Scientist: The target is ATP synthase subunit delta from Verrucomicrobiota: MKIDKDSRKLSKQLFAASFTEGKLDAKRVAAIAKEVAGSKPRNALGILKEYRRLVRLESAKHHAIVESAVDLDEAMAKELTASLKAKYGKDLRTEFKVSPELLGGLRIKVGSDVIDGSVRERLRRLESELIYA

The starting minibinder is: MAKIFKKVSESEILELILELLDLYIQFQEKREKSGGKGGDKDEDEMERLIIDELALLARYLEYNNQ

In silico complex, binder last:
Amino acid sequence: MKIDKDSRKLSKQLFAASFTEGKLDAKRVAAIAKEVAGSKPRNALGILKEYRRLVRLESAKHHAIVESAVDLDEAMAKELTASLKAKYGKDLRTEFKVSPELLGGLRIKVGSDVIDGSVRERLRRLESELIYA
Amino acid sequence: MAKIFKKVSESEILELILELLDLYIQFQEKREKSGGKGGDKDEDEMERLIIDELALLARYLEYNNQ
Repeated sequence: MKIDKDSRKLSKQLFAASFTEGKLDAKRVAAIAKEVAGSKPRNALGILKEYRRLVRLESAKHHAIVESAVDLDEAMAKELTASLKAKYGKDLRTEFKVSPELLGGLRIKVGSDVIDGSVRERLRRLESELIYA
Repeated sequence: MAKIFKKVSESEILELILELLDLYIQFQEKREKSGGKGGDKDEDEMERLIIDELALLARYLEYNNQ
């Protein structure tokens, strides 16, 4: 309701113009954001809100965050990276973090997907099923 | 410090651009709700600072790509 059809259409066009050789181009994103904010077209705010949403969703699709309670050895990290690239695309960037609060297992975030196989999450699910209540 | 050993990646710059957009949108939403759009020099200057920072990030990316 706050974003009309014309603004949404323009945002999609600007989003399409943000790609170079099939990849999101940060230079184009900065230039487009600056131009819309500076020239103040009709409903500039609505256009920027939708554009930001599209860019953020696209950026997240190509960045996996893998959290583990302890360091993964190099062989396991390589195997996991290959598996994630097979599922999400070969241009996926994989970032590994050590998060001891997981207690064990892995938590993987790619875009809006979360695969949480951590010990902490398993305990949380058990509690939410009211087994301890 | 004239030189930084750590290179700033394009994905890090993209996150900064998105944070600037978040800030700009929040600022403009507050201006719309207050009805103070236009004529307030402090608010106009803040808007310009955000736009200038976006321009700086665009130039930084051009420089690093050459």

Colleague: Every structure and effect here is predicted, and none is measured.

Scientist: Does L14M leave the binder binding better or worse?

Colleague: Neither; predicted binding is about equal. Leu14, on the binder's first helix, rests against target Ala26 and Val29. Methionine also reaches target Leu24, to no clear benefit, so leucine stays.

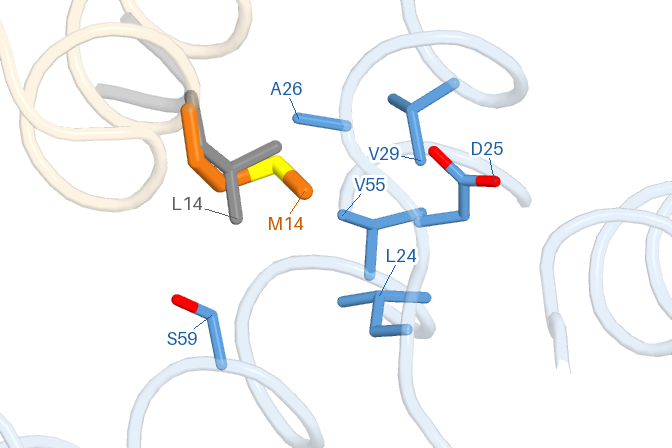
L14M with target Leu24, Ala26 and Val29; old side chains are gray, new ones orange and target residues blue. Dashes in these pictures mark polar contacts in a single prediction; the description keeps to bonds found in a majority of the models.

Scientist: Would L14I+L21M+A55G+L61V hurt the binder's grip?

Colleague: No, it should improve it. Ile14 trades target Val29 for Leu24, while the flexible Met21 keeps target Ala33 and Arg52 and adds Tyr51. On the second helix, Gly55 nearly loses target Lys34, and Val61 still meets Ala26 and Lys27. No single replacement can take the credit, and all four enter the working design.

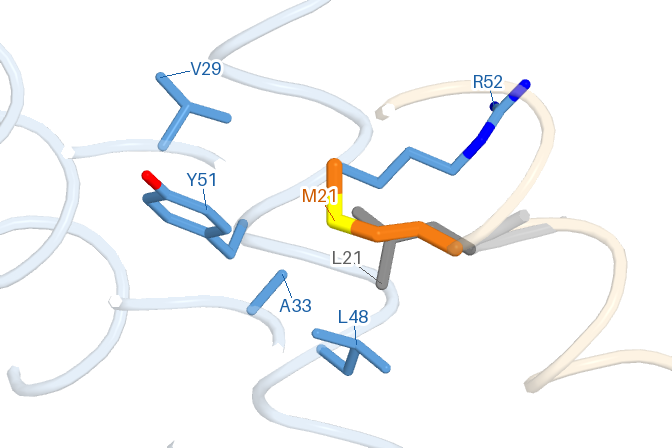
L21M with target Ala33, Tyr51 and Arg52.

Scientist: What does E32L do to binding?

Colleague: It is predicted to be unaltered. Either side chain only grazes target Leu45, probably too little for the added hydrophobicity to count. Glu32 stays.

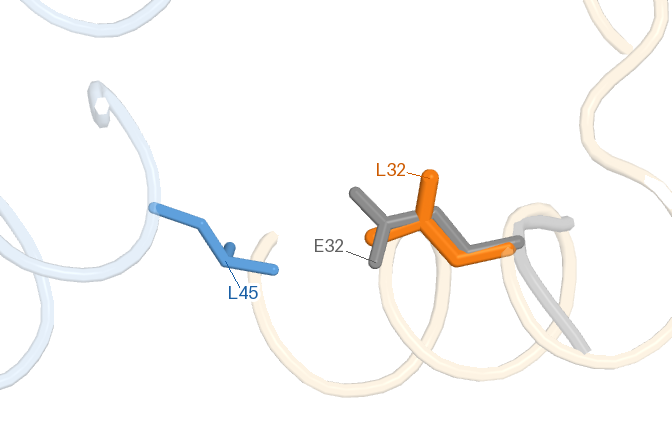
E32L with target Leu45.

Scientist: Does Q28I improve on the working design?

Colleague: No, modelled binding declines. Glutamine and isoleucine both lie against target Leu45, and binder Glu29 now joins them. The contacts don't explain the decline, and Gln28 stays.

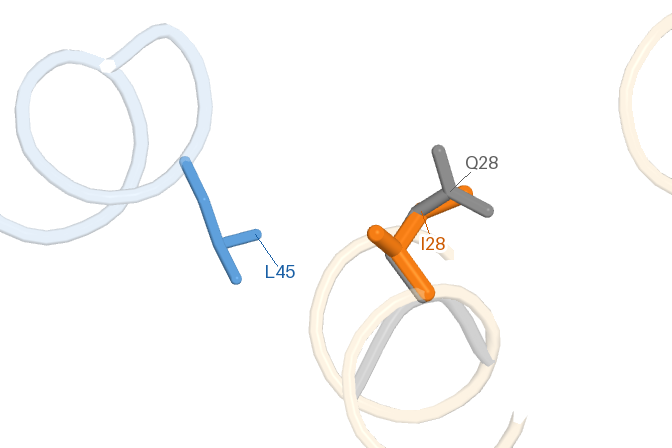
Q28I with target Leu45.

Scientist: Is S11Q+I14F+I17L+Q28F better or worse?

Colleague: Far worse, by prediction. Gln11 leans on target Arg93, while Leu17 and Phe28 keep their predecessors' partners. Phe14 spreads onto target Asp25, Val29 and Ser59, and binder Glu10 loses its hydrogen bond to the backbone of target Ala26. The ring may crowd that corner, but four simultaneous replacements leave the cause open. None is kept.

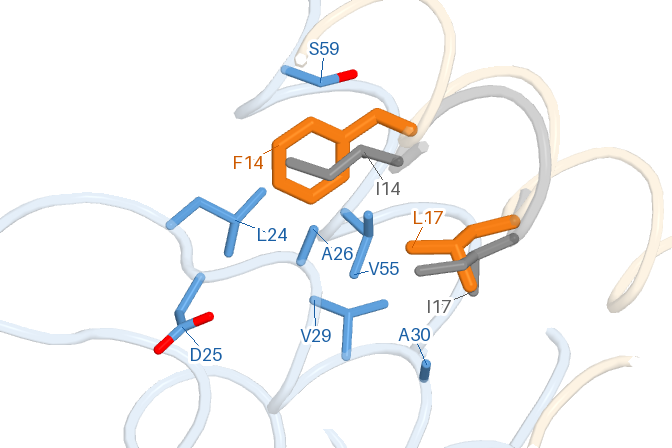
I14F and I17L with target Leu24, Asp25, Ala26, Val29, Ala30 and Ser59.

Scientist: Would L54F weaken the grip?

Colleague: No, it is expected to strengthen it. Like leucine, this second-helix phenylalanine sits on target Ala33 and Lys34, and its broad ring may cover the alanine and the lysine's hydrocarbon stem better. Binder Asp22 also gains salt bridges to target Arg52 and Arg56, though binder Leu18 loses touch with Arg52. Phe54 joins the working design.

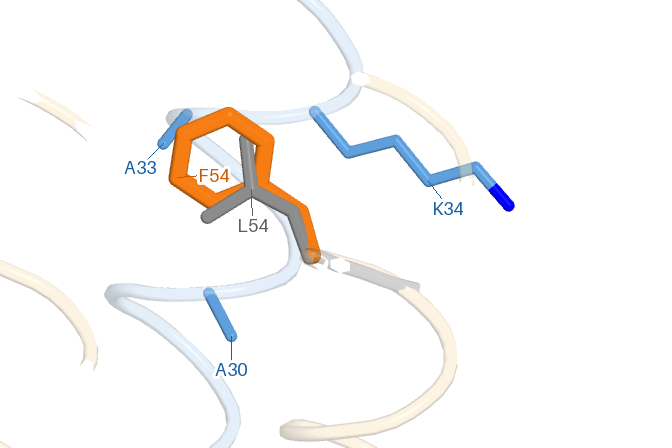
L54F with target Ala30, Ala33 and Lys34.

Scientist: Sum up the effect of I17T+L18I+Y24A+V61I.

Colleague: Greatly reduced binding is predicted. The smaller, polar Thr17 loses target Ala26. Ala24 gives up tyrosine's packing on target Ala37 and Leu48 and its hydrogen bond to the Ala37 backbone. Ile18 and Ile61 retain the old contacts. Lost nonpolar coverage is a plausible cause, though this mutant can't apportion the blame. All four are dropped.

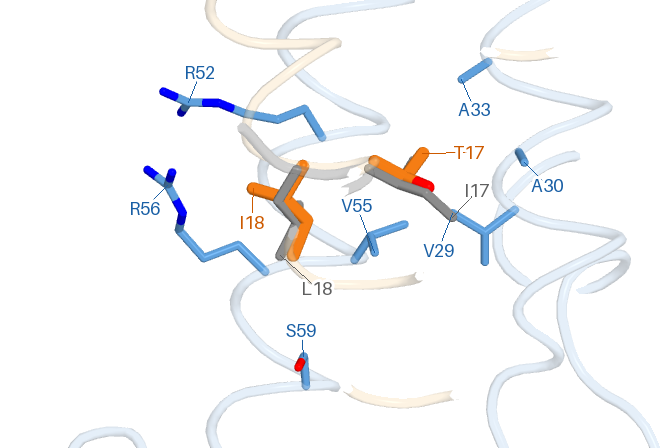
L18I and I17T with target Val29, Ala30, Val55 and Arg56.

Scientist: Has binding improved with E15R?

Colleague: No, it is computed to be on a par. Glutamate's hydrogen bond to target Ser59 goes, and arginine brings a like charge near target Arg93, while binder Leu18 regains target Arg52. These changes may be minor or may offset each other. Glu15 stays.

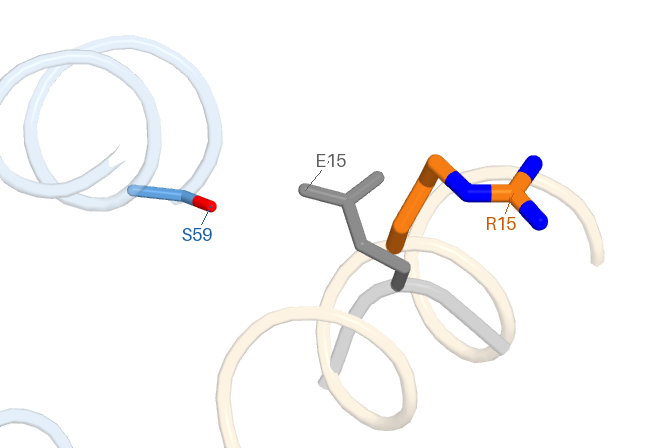
E15R with target Ser59.

Scientist: Does S11Q alone make things better or worse?

Colleague: Better, in the prediction. Serine hardly reaches target Arg93. The longer glutamine packs against target His62 and Arg93 and hydrogen-bonds to both the side chain and backbone of Ser59. Binder Glu15 shifts from Ser59 to target His63. A long polar side chain seems to suit this polar patch, so the earlier mutant containing it probably suffered from its other replacements. Gln11 is carried forward.

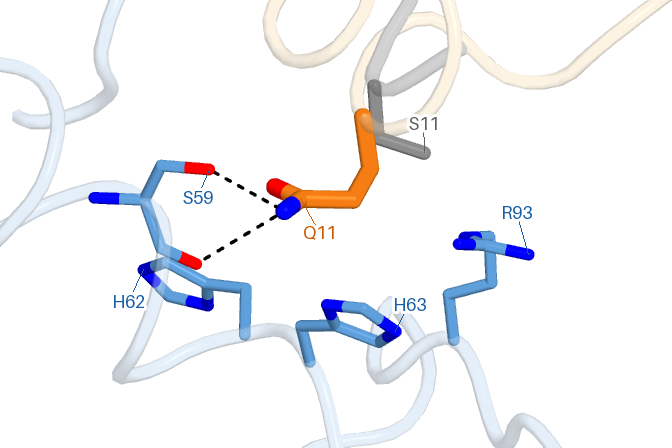
S11Q with target Ser59, His62, His63 and Arg93.

Scientist: Would R31Y hurt the grip?

Colleague: Yes, it is predicted to weaken binding. Neither side chain makes lasting contact with the target, so the contacts offer no explanation. Arg31 stays.

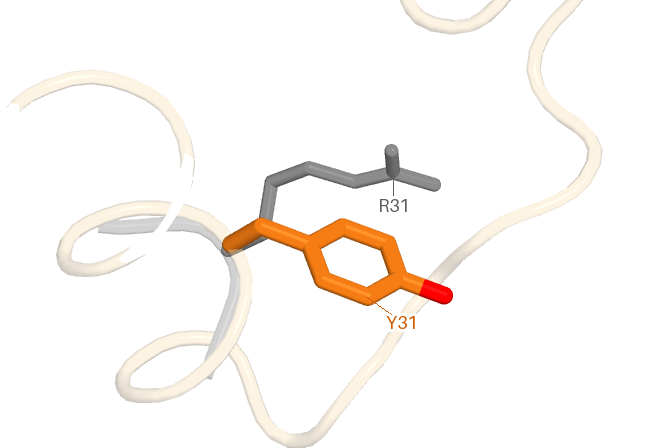
R31Y, with no target residue near enough to draw.

Scientist: What follows from Y24A by itself?

Colleague: Reduced binding, as modelled. Tyrosine spans target Ala37 and Leu48, whereas alanine only brushes Leu48. Binder Asp22 also loses both salt bridges. The ring probably fills space that a methyl group cannot, which may account for part of the earlier combined loss. Tyr24 stays.

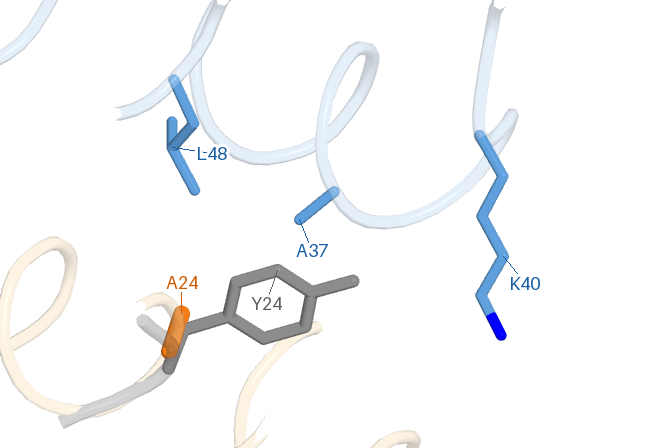
Y24A with target Ala37, Lys40 and Leu48.

Scientist: Is binding improved with L18I alone?

Colleague: No, it is expected to be much the same. Isoleucine loses target Arg52 but still rests on Val55 and Arg56, so either aliphatic shape appears to fit. The working design keeps Leu18.

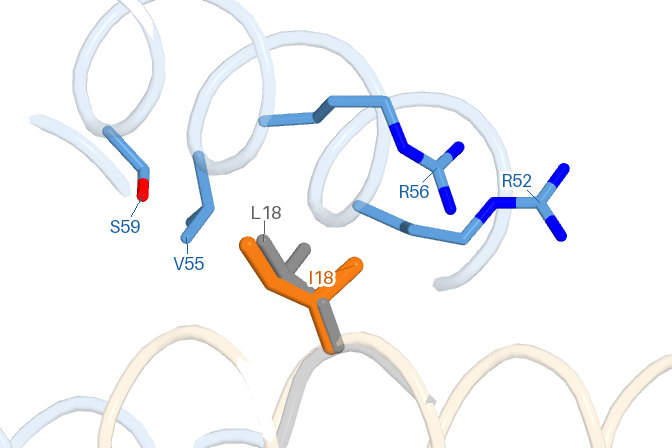
L18I with target Arg52, Val55 and Arg56.

Scientist: On the current working design, is E32L better or worse?

Colleague: Neither; predicted binding again looks level. The position remains at the fringe, just skimming target Leu45, and glutamate is retained.

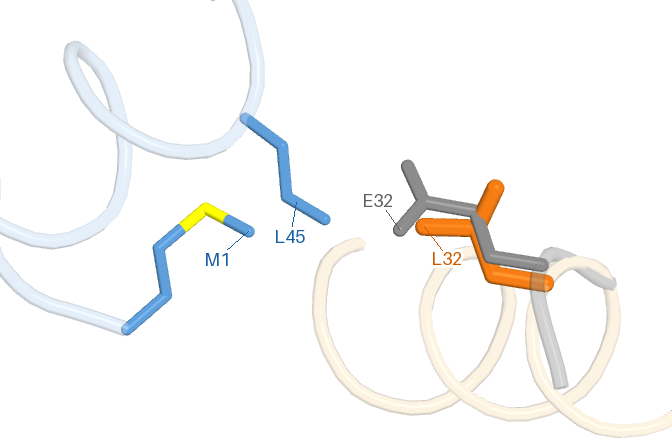
E32L with target Met1 and Leu45.

Scientist: Would E15S+D22E+Q28E+I51V loosen the grip?

Colleague: Yes, the predicted loss is large. Ser15 gives up glutamate's hydrogen bond to target His63 and salt bridge to Arg93. Glu22 bridges to target Arg52 but not Arg56. Glu28 still touches target Leu45, while the shorter Val51, on the second helix, keeps target Lys34 and Ala37 but loses Gly38. Binder Gln11 also lets go of target Ser59. Thinning the polar network may matter, but no replacement is isolated, and none is kept.

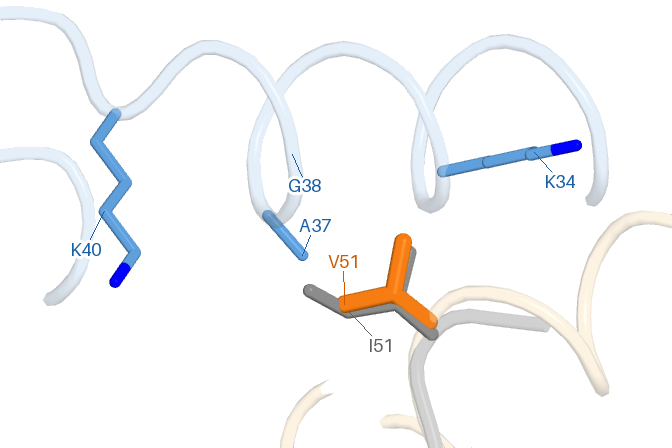
I51V with target Lys34, Ala37 and Gly38.

Scientist: How does I25E affect binding?

Colleague: It is predicted to reduce it. Isoleucine nestles among target Leu45, Leu48, Lys49 and Arg52. Glutamate keeps all four, adding a salt bridge to Arg52 and a hydrogen bond to the Lys49 backbone, but binder Asp22 loses its bridge to target Arg56. Tucking a charge beside two leucines probably costs more than the new bonds repay. Ile25 stays.

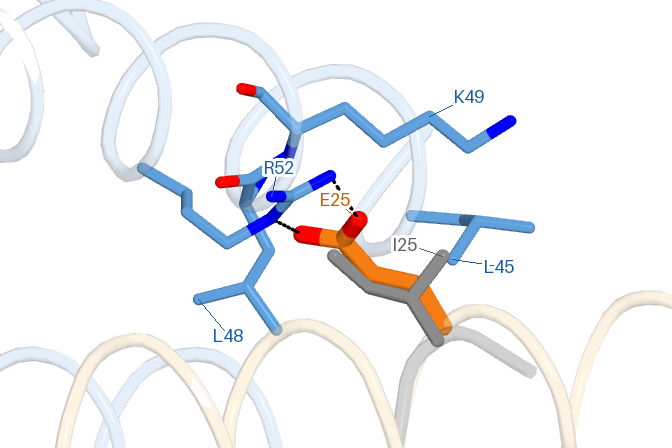
I25E with target Leu45, Leu48, Lys49 and Arg52.

Scientist: Does E15N improve binding?

Colleague: No, computed binding declines. The shorter, neutral asparagine abandons target His63 and Arg93 and bonds to Ser59, while binder Gln11 loses its hold on the Ser59 backbone and on Arg93. Arginine was tolerated here before Gln11 arrived, so glutamate's value may depend on that neighbour. Glu15 stays.

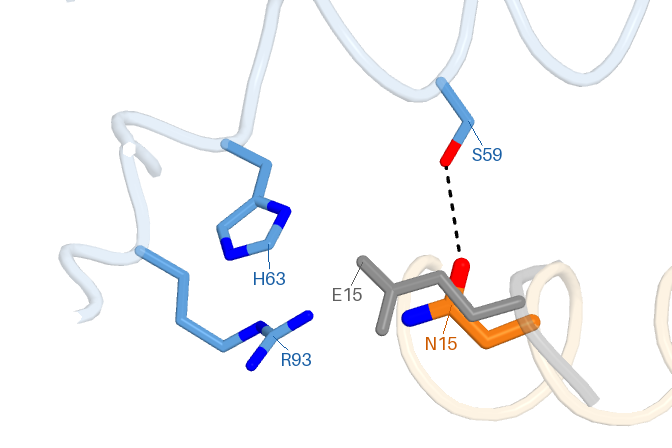
E15N with target Ser59, His63 and Arg93.

Scientist: Is K41R better or worse?

Colleague: Neither; binding is expected to be about equal. This second-helix replacement preserves the charge, and neither residue has a steady partner on the target. Lys41 stays.

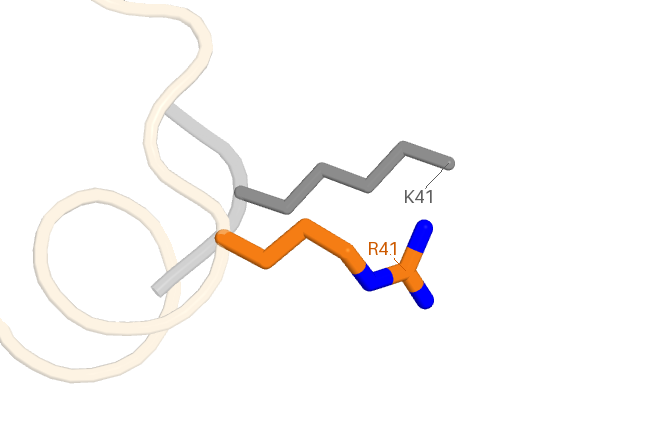
K41R, with no target residue near enough to draw.

Scientist: Which design comes out best overall?

Colleague: The one carrying S11Q+L14I+L21M+L54F+A55G+L61V, predicted to bind far better than the start, with a confidently modelled interface: MAKIFKKVSEQEIIELILELMDLYIQFQEKREKSGGKGGDKDEDEMERLIIDEFGLLARYVEYNNQ

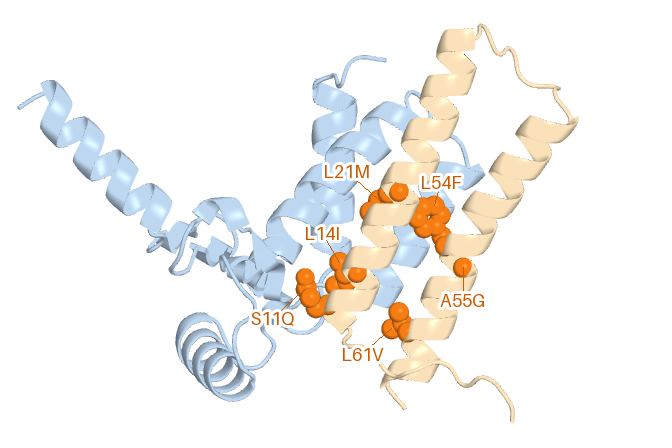
The final complex, with the target pale blue, the binder pale orange and side chains that differ from the start as orange spheres.

Scientist: So what does this target want from a binder?

Colleague: The predictions favor nonpolar coverage of its helices. Binder Ile14, Ile17 and Val61 gather around target Ala26, Leu18 and Met21 lie by target Val55 and Tyr51, and Ile51 covers target Ala37. Aliphatic side chains serve at these positions, with some freedom of shape at 14 and 18. The single replacements support an aromatic ring at 54 over target Ala33 and Lys34, another at 24 over Ala37 and Leu48, and a hydrophobic residue at 25.

Around that core, they favor polar side chains with enough reach: binder Gln11 and Glu15 against target Ser59, His62, His63 and Arg93. Binder Asp22 pairs with target Arg52 and Arg56, and binder Glu29, Glu47 and Glu62 with target Lys49, Lys40 and Lys27, though none of those four is varied alone.

They argue against a charge at binder position 25, alanine at 24, or a shorter residue at 15 once Gln11 is present. Gln28 and Arg31 are best left alone, for reasons the contacts don't reveal, and the replacements at 32 and 41 offer no predicted gain.